Q: What is the target, and where does the binder sit?

A: It is the cellobiose-specific IIA component of a bacterial PTS sugar-uptake system. The binder, an antibody Fv, lies across a mostly helical surface. Every structure and binding outcome here is computed, not measured.

Q: The target sequence is: MEEENYTVAFQLITSAGTARSSALMAIEAAREFDFVGAENNMKEASEAICEAHRIQTEMLQQEAAGKPIVLNIILVHAQDHLTMAIETTKNAEEFIHIYKMLKKVTDKLGIENIVED

The starting Fv, numbered sequentially along each chain, is: VH: DVQLQESGPSLVKPSQTLSLTCSVTGDSDTFGFWSWIRKFPGNRLEYMGYVFNPYYGYYNPSLKSRISITRDTSKNQYYLDLNSVTTEDTATYYCANWGFDYWGQGTLVTVSA VL: DIVLTQSPATLSVTPGNSVSLSCRASQSVSSHLHWYQQKSHESPRLLIKAASVLESGIPSRFSGSGSGTDFTLSINSVETEDFGMYFCQQDYSKLPTFGGGTKLEIK

The two are predicted to dock like this:
Amino acid sequence: MEEENYTVAFQLITSAGTARSSALMAIEAAREFDFVGAENNMKEASEAICEAHRIQTEMLQQEAAGKPIVLNIILVHAQDHLTMAIETTKNAEEFIHIYKMLKKVTDKLGIENIVED
Amino acid sequence: DVQLQESGPSLVKPSQTLSLTCSVTGDSDTFGFWSWIRKFPGNRLEYMGYVFNPYYGYYNPSLKSRISITRDTSKNQYYLDLNSVTTEDTATYYCANWGFDYWGQGTLVTVSA
Amino acid sequence: DIVLTQSPATLSVTPGNSVSLSCRASQSVSSHLHWYQQKSHESPRLLIKAASVLESGIPSRFSGSGSGTDFTLSINSVETEDFGMYFCQQDYSKLPTFGGGTKLEIK
Repeated sequence: MEEENYTVAFQLITSAGTARSSALMAIEAAREFDFVGAENNMKEASEAICEAHRIQTEMLQQEAAGKPIVLNIILVHAQDHLTMAIETTKNAEEFIHIYKMLKKVTDKLGIENIVED
Repeated sequence: DVQLQESGPSLVKPSQTLSLTCSVTGDSDTFGFWSWIRKFPGNRLEYMGYVFNPYYGYYNPSLKSRISITRDTSKNQYYLDLNSVTTEDTATYYCANWGFDYWGQGTLVTVSA
Repeated sequence: DIVLTQSPATLSVTPGNSVSLSCRASQSVSSHLHWYQQKSHESPRLLIKAASVLESGIPSRFSGSGSGTDFTLSINSVETEDFGMYFCQQDYSKLPTFGGGTKLEIK
């Protein structure tokens, strides 16, 4: 019972982490003007956020059951991860827009890629 | 402290497109899953779909060929377009947030000739 | 689609008495079942989330129970402000669905 509660909280953290990682990978893809890759990573990030929401609903039942204080701290931490993942995905959307605009500019100027190592 | 307000026409002719706007105000996170729900005469509620971002959303399969839900985050506005309406689309239309703890006041749309 | 069947369709009660409203799902929704109140000319109001978690600001006379396919909303000592429609809603599947509602009215 206690192990199941910790498992649900860690599943939420993992799903939120997947969403954040995918959002960051979308930015990386867009930086290289790989907008198909960026789009696919944004879809994966969005799916992981949706999954985290489903997991969060399961956790609400555990909170109502009067869970231990340690588990409540882990649940608060899990919520923070979900918030960070949502915000990272929002920022990735803006970065993709910026890189698409940059691609149009570099195409018009005949420059292939202005971001150098 | 989020407020949602639906706007759009109250009367639409059959075969036309129903277009509604949800305006979101308050000191809320403007990022999230935003849904459209409708309530038919006789109190039946139907979930229509949501938009999360330009890459991800979901539509009720029964409406999939006719529905579009989009957003403009710079205006904090969310849009419903329902094509080829019939009198069976007469309903009160609501927008709501993730978790359905914030609802708009609803707007009645009548479809008639 | 997951069909939610609410019973009774109408429930008449004298204020001060307690009532229970039933919601049955056509297949398991685990704890992904939520309860809403809708009064005349108002928007739906979330009462109970995840089968049993009372929403902030909702009076403690409301409670929810159940898991899987059978769910109950209980109102202990009904007050005059409680009359109206009550809906259950599931979001276990990708397509959320609502029950047909129970009308709570004064006896």

What do heavy-chain W98E and light-chain Y92K do to binding?

A: W98 hydrogen-bonds to target H53, while Y92 has no steady contact. Predicted binding improves, making this the working design. The pose shifts, E98 keeps the hydrogen bond, and K92 forms a salt bridge with target E58. That charge pairing may help, though neither change is tested alone.

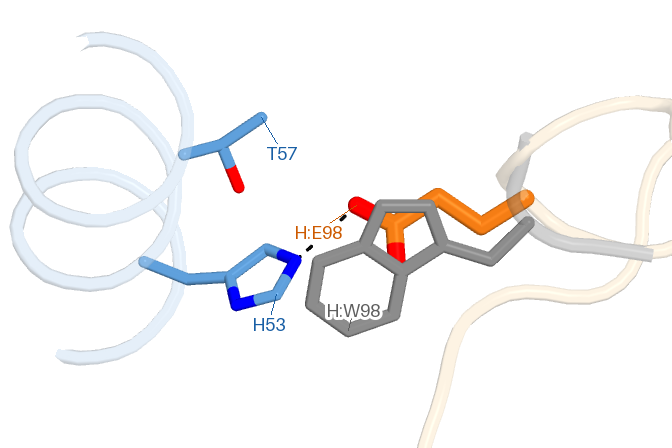
Heavy-chain W98E near target H53 and T57, with the old side chain gray, the new orange and target residues blue. Here and below, any dashes link polar atoms that lie close in one sampled model; some don't hold up in repeat predictions, and the text doesn't count them.

Q: Where do heavy-chain F52T and E98L with light-chain D91H land?

A: F52 rests against target S46, I49 and C50, E98 bonds to target H53, and D91 grazes target Q61. The prediction falls far below the working design, with no reliable pose. Losing the ring or the hydrogen bond could be responsible.

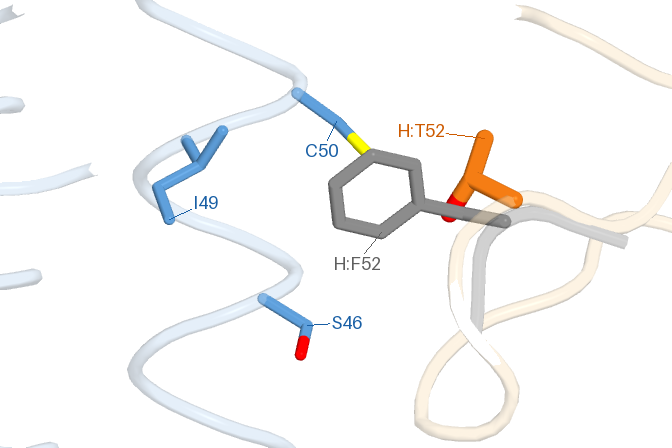
Heavy-chain F52T beside target S46, I49 and C50.

Q: Is heavy-chain Y55M predicted to strengthen or weaken binding?

A: Y55 lies against target E39, M42 and E93. The change is predicted to weaken binding greatly, leaving no dependable pose. A flexible methionine probably cannot replace the ring's broad, flat surface.

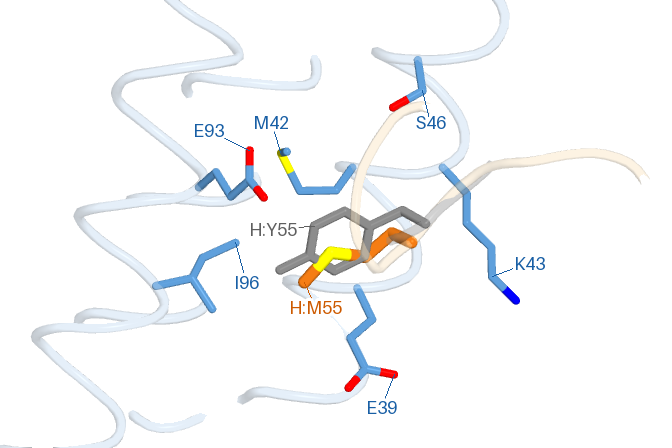
Heavy-chain Y55M near target E39, M42 and E93.

Q: Are heavy-chain F31M and Y55W a help or a liability?

A: F31 touches target I86, and Y55 covers the patch around target M42. Together they are a predicted liability. M31 adds target H53 and W55 adds target I96, but heavy-chain F33 loses target H53 and heavy-chain F52 loses target C50. Those losses may outweigh the gains.

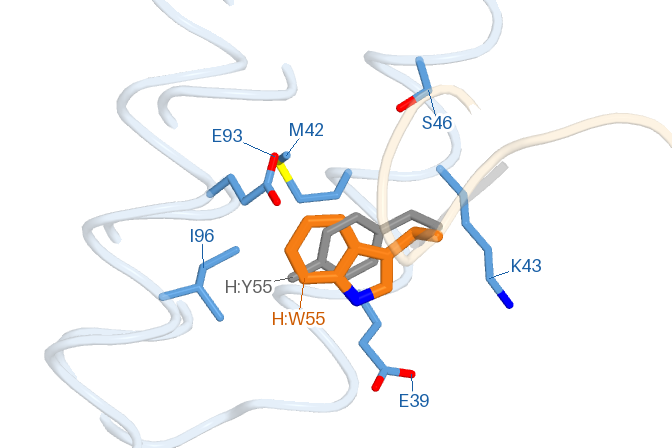
Heavy-chain Y55W near target M42, E93 and I96.

Q: How do heavy-chain F31Y, Y50F and Y56R affect binding?

A: On the target, F31 meets I86, Y50 brushes C50, and Y56 covers S46, E47 and C50. Predicted binding suffers badly, and the pose is uncertain. Y56R is the most drastic chemically, but the blame cannot be assigned.

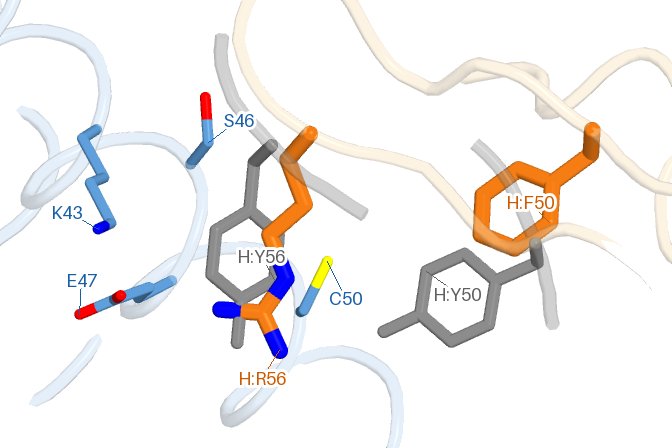
Heavy-chain Y56R and Y50F near target S46, E47 and C50.

Q: Where does heavy-chain Y55Q with light-chain H32S and V53Y rank?

A: Y55 covers target M42 and its neighbours, H32 touches target E58 and hydrogen-bonds to Q61, and V53 meets target A64. The design is predicted far below the working design, without a trustworthy pose. Losing the Y55 ring may again matter, although the light-chain changes could contribute.

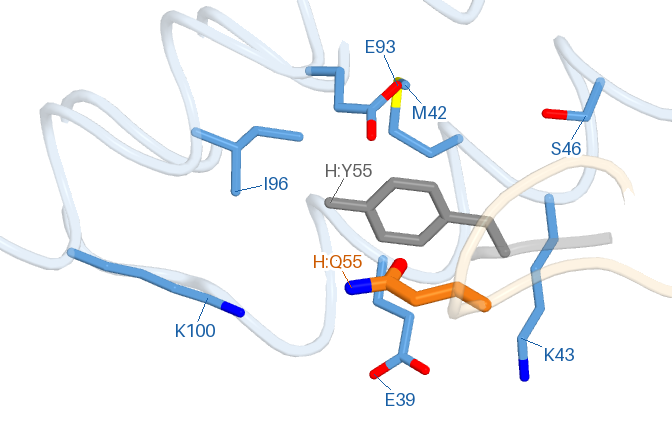
Heavy-chain Y55Q near target E39, M42 and E93.

Q: Should heavy-chain N53R strengthen or weaken binding?

A: N53 hydrogen-bonds to target S46. Arginine is predicted to weaken binding sharply, and no convincing pose emerges. It may be too long for the space.

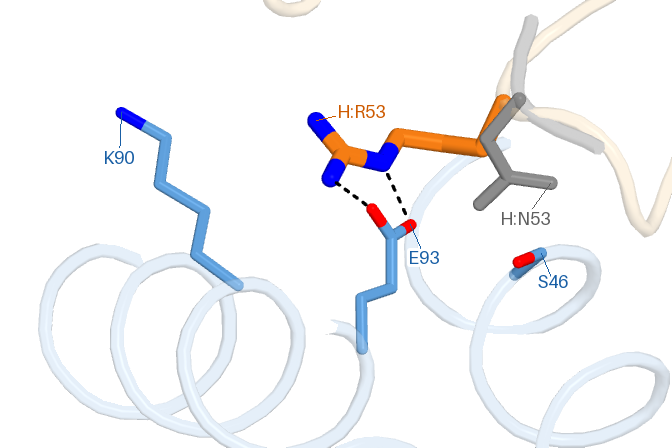
Heavy-chain N53R near target S46, K90 and E93.

Q: Do heavy-chain P54I and Y55R with light-chain A50L help or hurt?

A: P54 and Y55 both touch target E93, while A50 skims target Q61 and A65. They are a severe predicted liability, with no settled pose. Arginine might seem suited to the nearby glutamates, but in this combination it apparently cannot replace the ring.

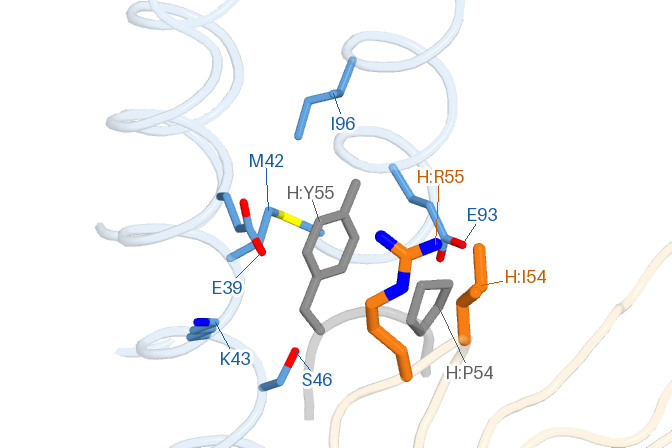
Heavy-chain Y55R and P54I near target E39, M42 and E93.

Q: What is the effect of heavy-chain N53Y and E98D?

A: The old residues hydrogen-bond to target S46 and H53, respectively. Predicted binding suffers greatly, and the placement is unreliable. Tyrosine may crowd its site, or the shorter aspartate may fall short of the histidine.

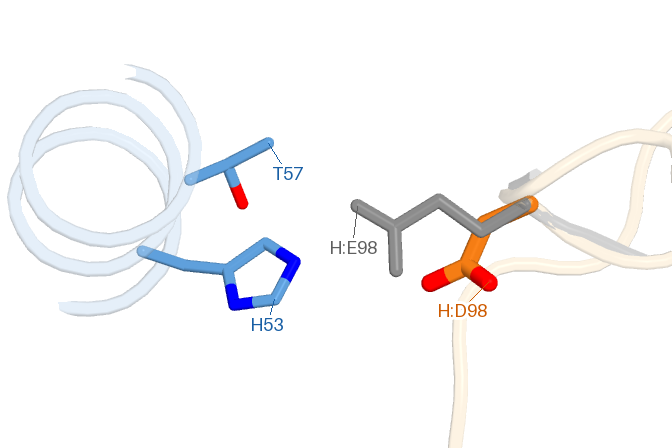
Heavy-chain E98D near target H53 and T57.

Q: Where do heavy-chain P54R and Y55W with light-chain E55A land?

A: P54 touches target E93, Y55 covers target E39, M42 and E93, and E55 has no steady contact. The prediction is on par, so the working design stays. W55 keeps that patch, adds target K43 and hydrogen-bonds to E39. R54 forms a salt bridge with target E39 but approaches target K100, where repulsion may cancel the benefit. A55 remains uninvolved.

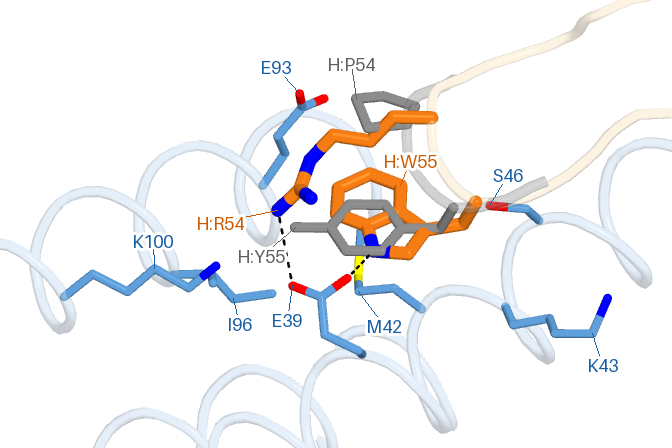
Heavy-chain Y55W and P54R near target E39, K43 and K100.

Q: Are heavy-chain P54H and light-chain V53W predicted to strengthen or weaken binding?

A: P54 rests on target E93, and V53 on target A64. The pair is predicted to weaken it. H54 only grazes E93, while W53 still reaches just A64, so the added bulk seems to buy nothing.

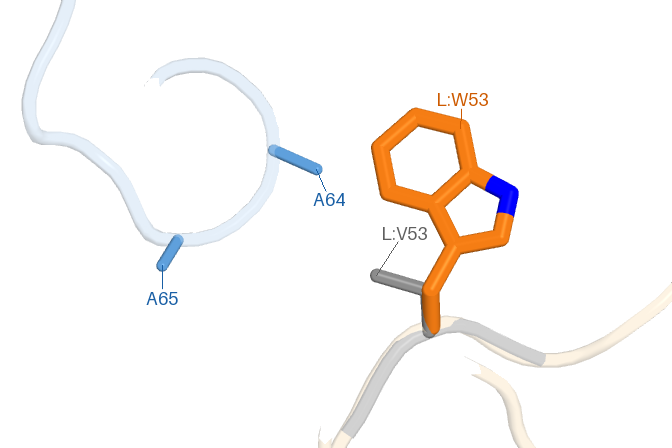
Light-chain V53W beside target A64 and A65.

Q: Are heavy-chain F33Q and Y55Q an asset or a liability?

A: F33 touches target C50 and H53, and Y55 lies over target M42. They are a large predicted liability, yielding no credible pose. Trading both rings for polar amides probably removes too much packing.

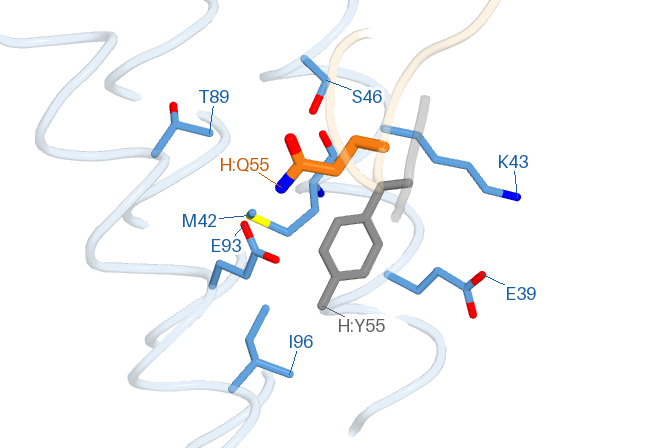
Heavy-chain Y55Q near target E39, M42 and E93.

Q: What does light-chain H32M do?

A: H32 touches target E58 and hydrogen-bonds to target Q61. Predicted binding improves, and this becomes the working design. M32 lies against both without the hydrogen bond, perhaps because a flexible, nonpolar side chain fits their carbon stems better.

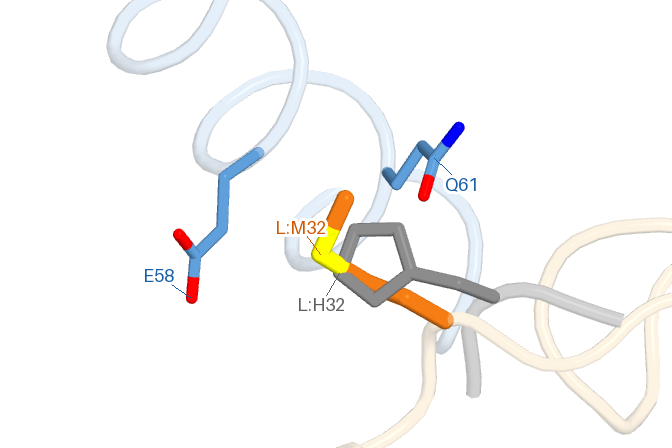
Light-chain H32M beside target E58 and Q61.

Q: Where does heavy-chain G32R land?

A: G32 makes no steady contact with the target. The prediction is level with the working design, so the change is not kept. Arginine finds no lasting partner either, which likely explains the tie.

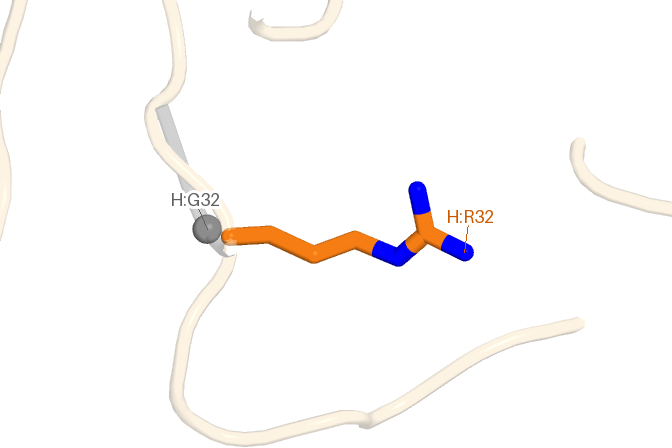
Heavy-chain G32R, with no target residue close enough to draw.

Q: Should heavy-chain G32R and F33P with light-chain S31V strengthen or weaken binding?

A: G32 has no steady contact, F33 touches target C50 and H53, and S31 skims target A65. They are predicted to strengthen it, and all enter the working design. R32 and P33 only brush target H53, while V31 nestles against target Q62, A65 and K67. Heavy-chain F31 gains target T89 and K90 but loses H53. Heavy-chain Y50 settles against target C50, and heavy-chain F52 leaves target S46. Since G32R alone is neutral, valine's packing or a loop reshaped by proline may explain the gain.

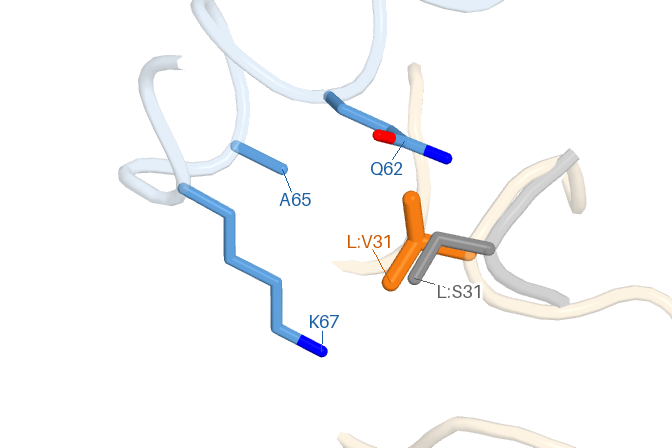
Light-chain S31V beside target Q62, A65 and K67.

Q: Do heavy-chain F31Y and N53G help or hurt?

A: F31 now touches target I49, T89 and K90, and N53 bonds to target S46. The pair is predicted to be neutral and is not kept. Y31 retains those contacts and hydrogen-bonds to target E93, while G53 only grazes S46, so one bond may offset the other. Heavy-chain P54 also takes over contact with E93 from heavy-chain Y55.

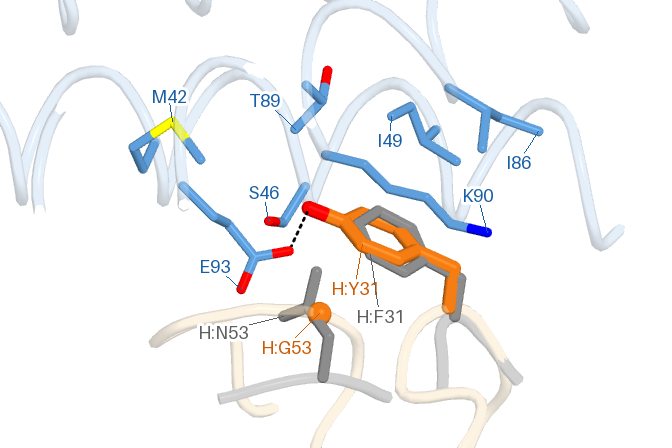
Heavy-chain F31Y and N53G near target S46, I49 and E93.

Q: What is the effect of heavy-chain F52N and light-chain V31Y?

A: F52 covers target I49, C50 and H53, and V31 meets target Q62, A65 and K67. Predicted binding suffers heavily, with no secure pose. Asparagine may give up needed hydrophobic contact, or tyrosine may overfill valine's place.

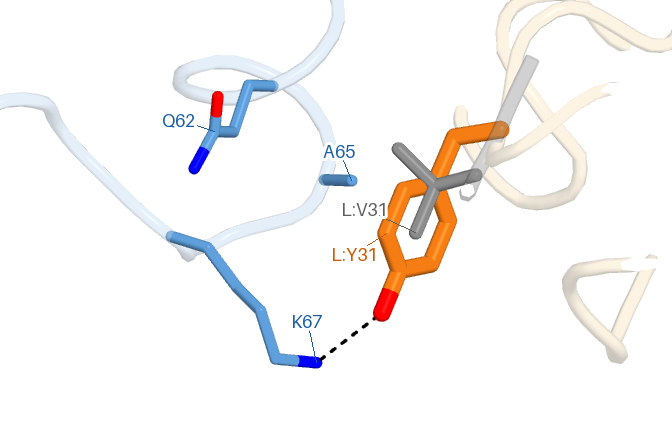
Light-chain V31Y near target Q62, A65 and K67.

Q: Which design is best overall?

A: The one carrying heavy-chain G32R, F33P and W98E with light-chain S31V, H32M and Y92K. It is predicted to bind far better than the start, with a confidently modelled interface.

Its sequence is: VH: DVQLQESGPSLVKPSQTLSLTCSVTGDSDTFRPWSWIRKFPGNRLEYMGYVFNPYYGYYNPSLKSRISITRDTSKNQYYLDLNSVTTEDTATYYCANEGFDYWGQGTLVTVSA VL: DIVLTQSPATLSVTPGNSVSLSCRASQSVSVMLHWYQQKSHESPRLLIKAASVLESGIPSRFSGSGSGTDFTLSINSVETEDFGMYFCQQDKSKLPTFGGGTKLEIK

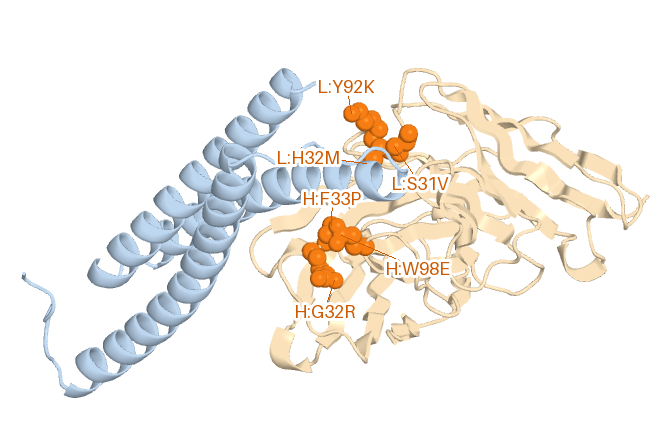
The final complex, target pale blue and binder pale orange, with side chains that differ from the start as orange spheres.

Q: What does this target want from a binder?

A: The predictions favor heavy-chain aromatics along the helices: F31 against target I49, T89 and K90, F52 against I49, C50 and H53, Y55 against E39, M42 and E93, and Y50 and Y56 around C50. Heavy-chain N53 and E98 supply hydrogen bonds to target S46 and H53. On the light chain, they favor nonpolar V31 and M32 along the stretch from target E58 to K67, with positive K92 facing E58.

They disfavor losing the ring at heavy-chain 55 or putting bulk at heavy-chain 53. Designs that replace heavy-chain F52, Y56 or E98, or enlarge light-chain V31 or V53, also fare worse in prediction, though always alongside other changes.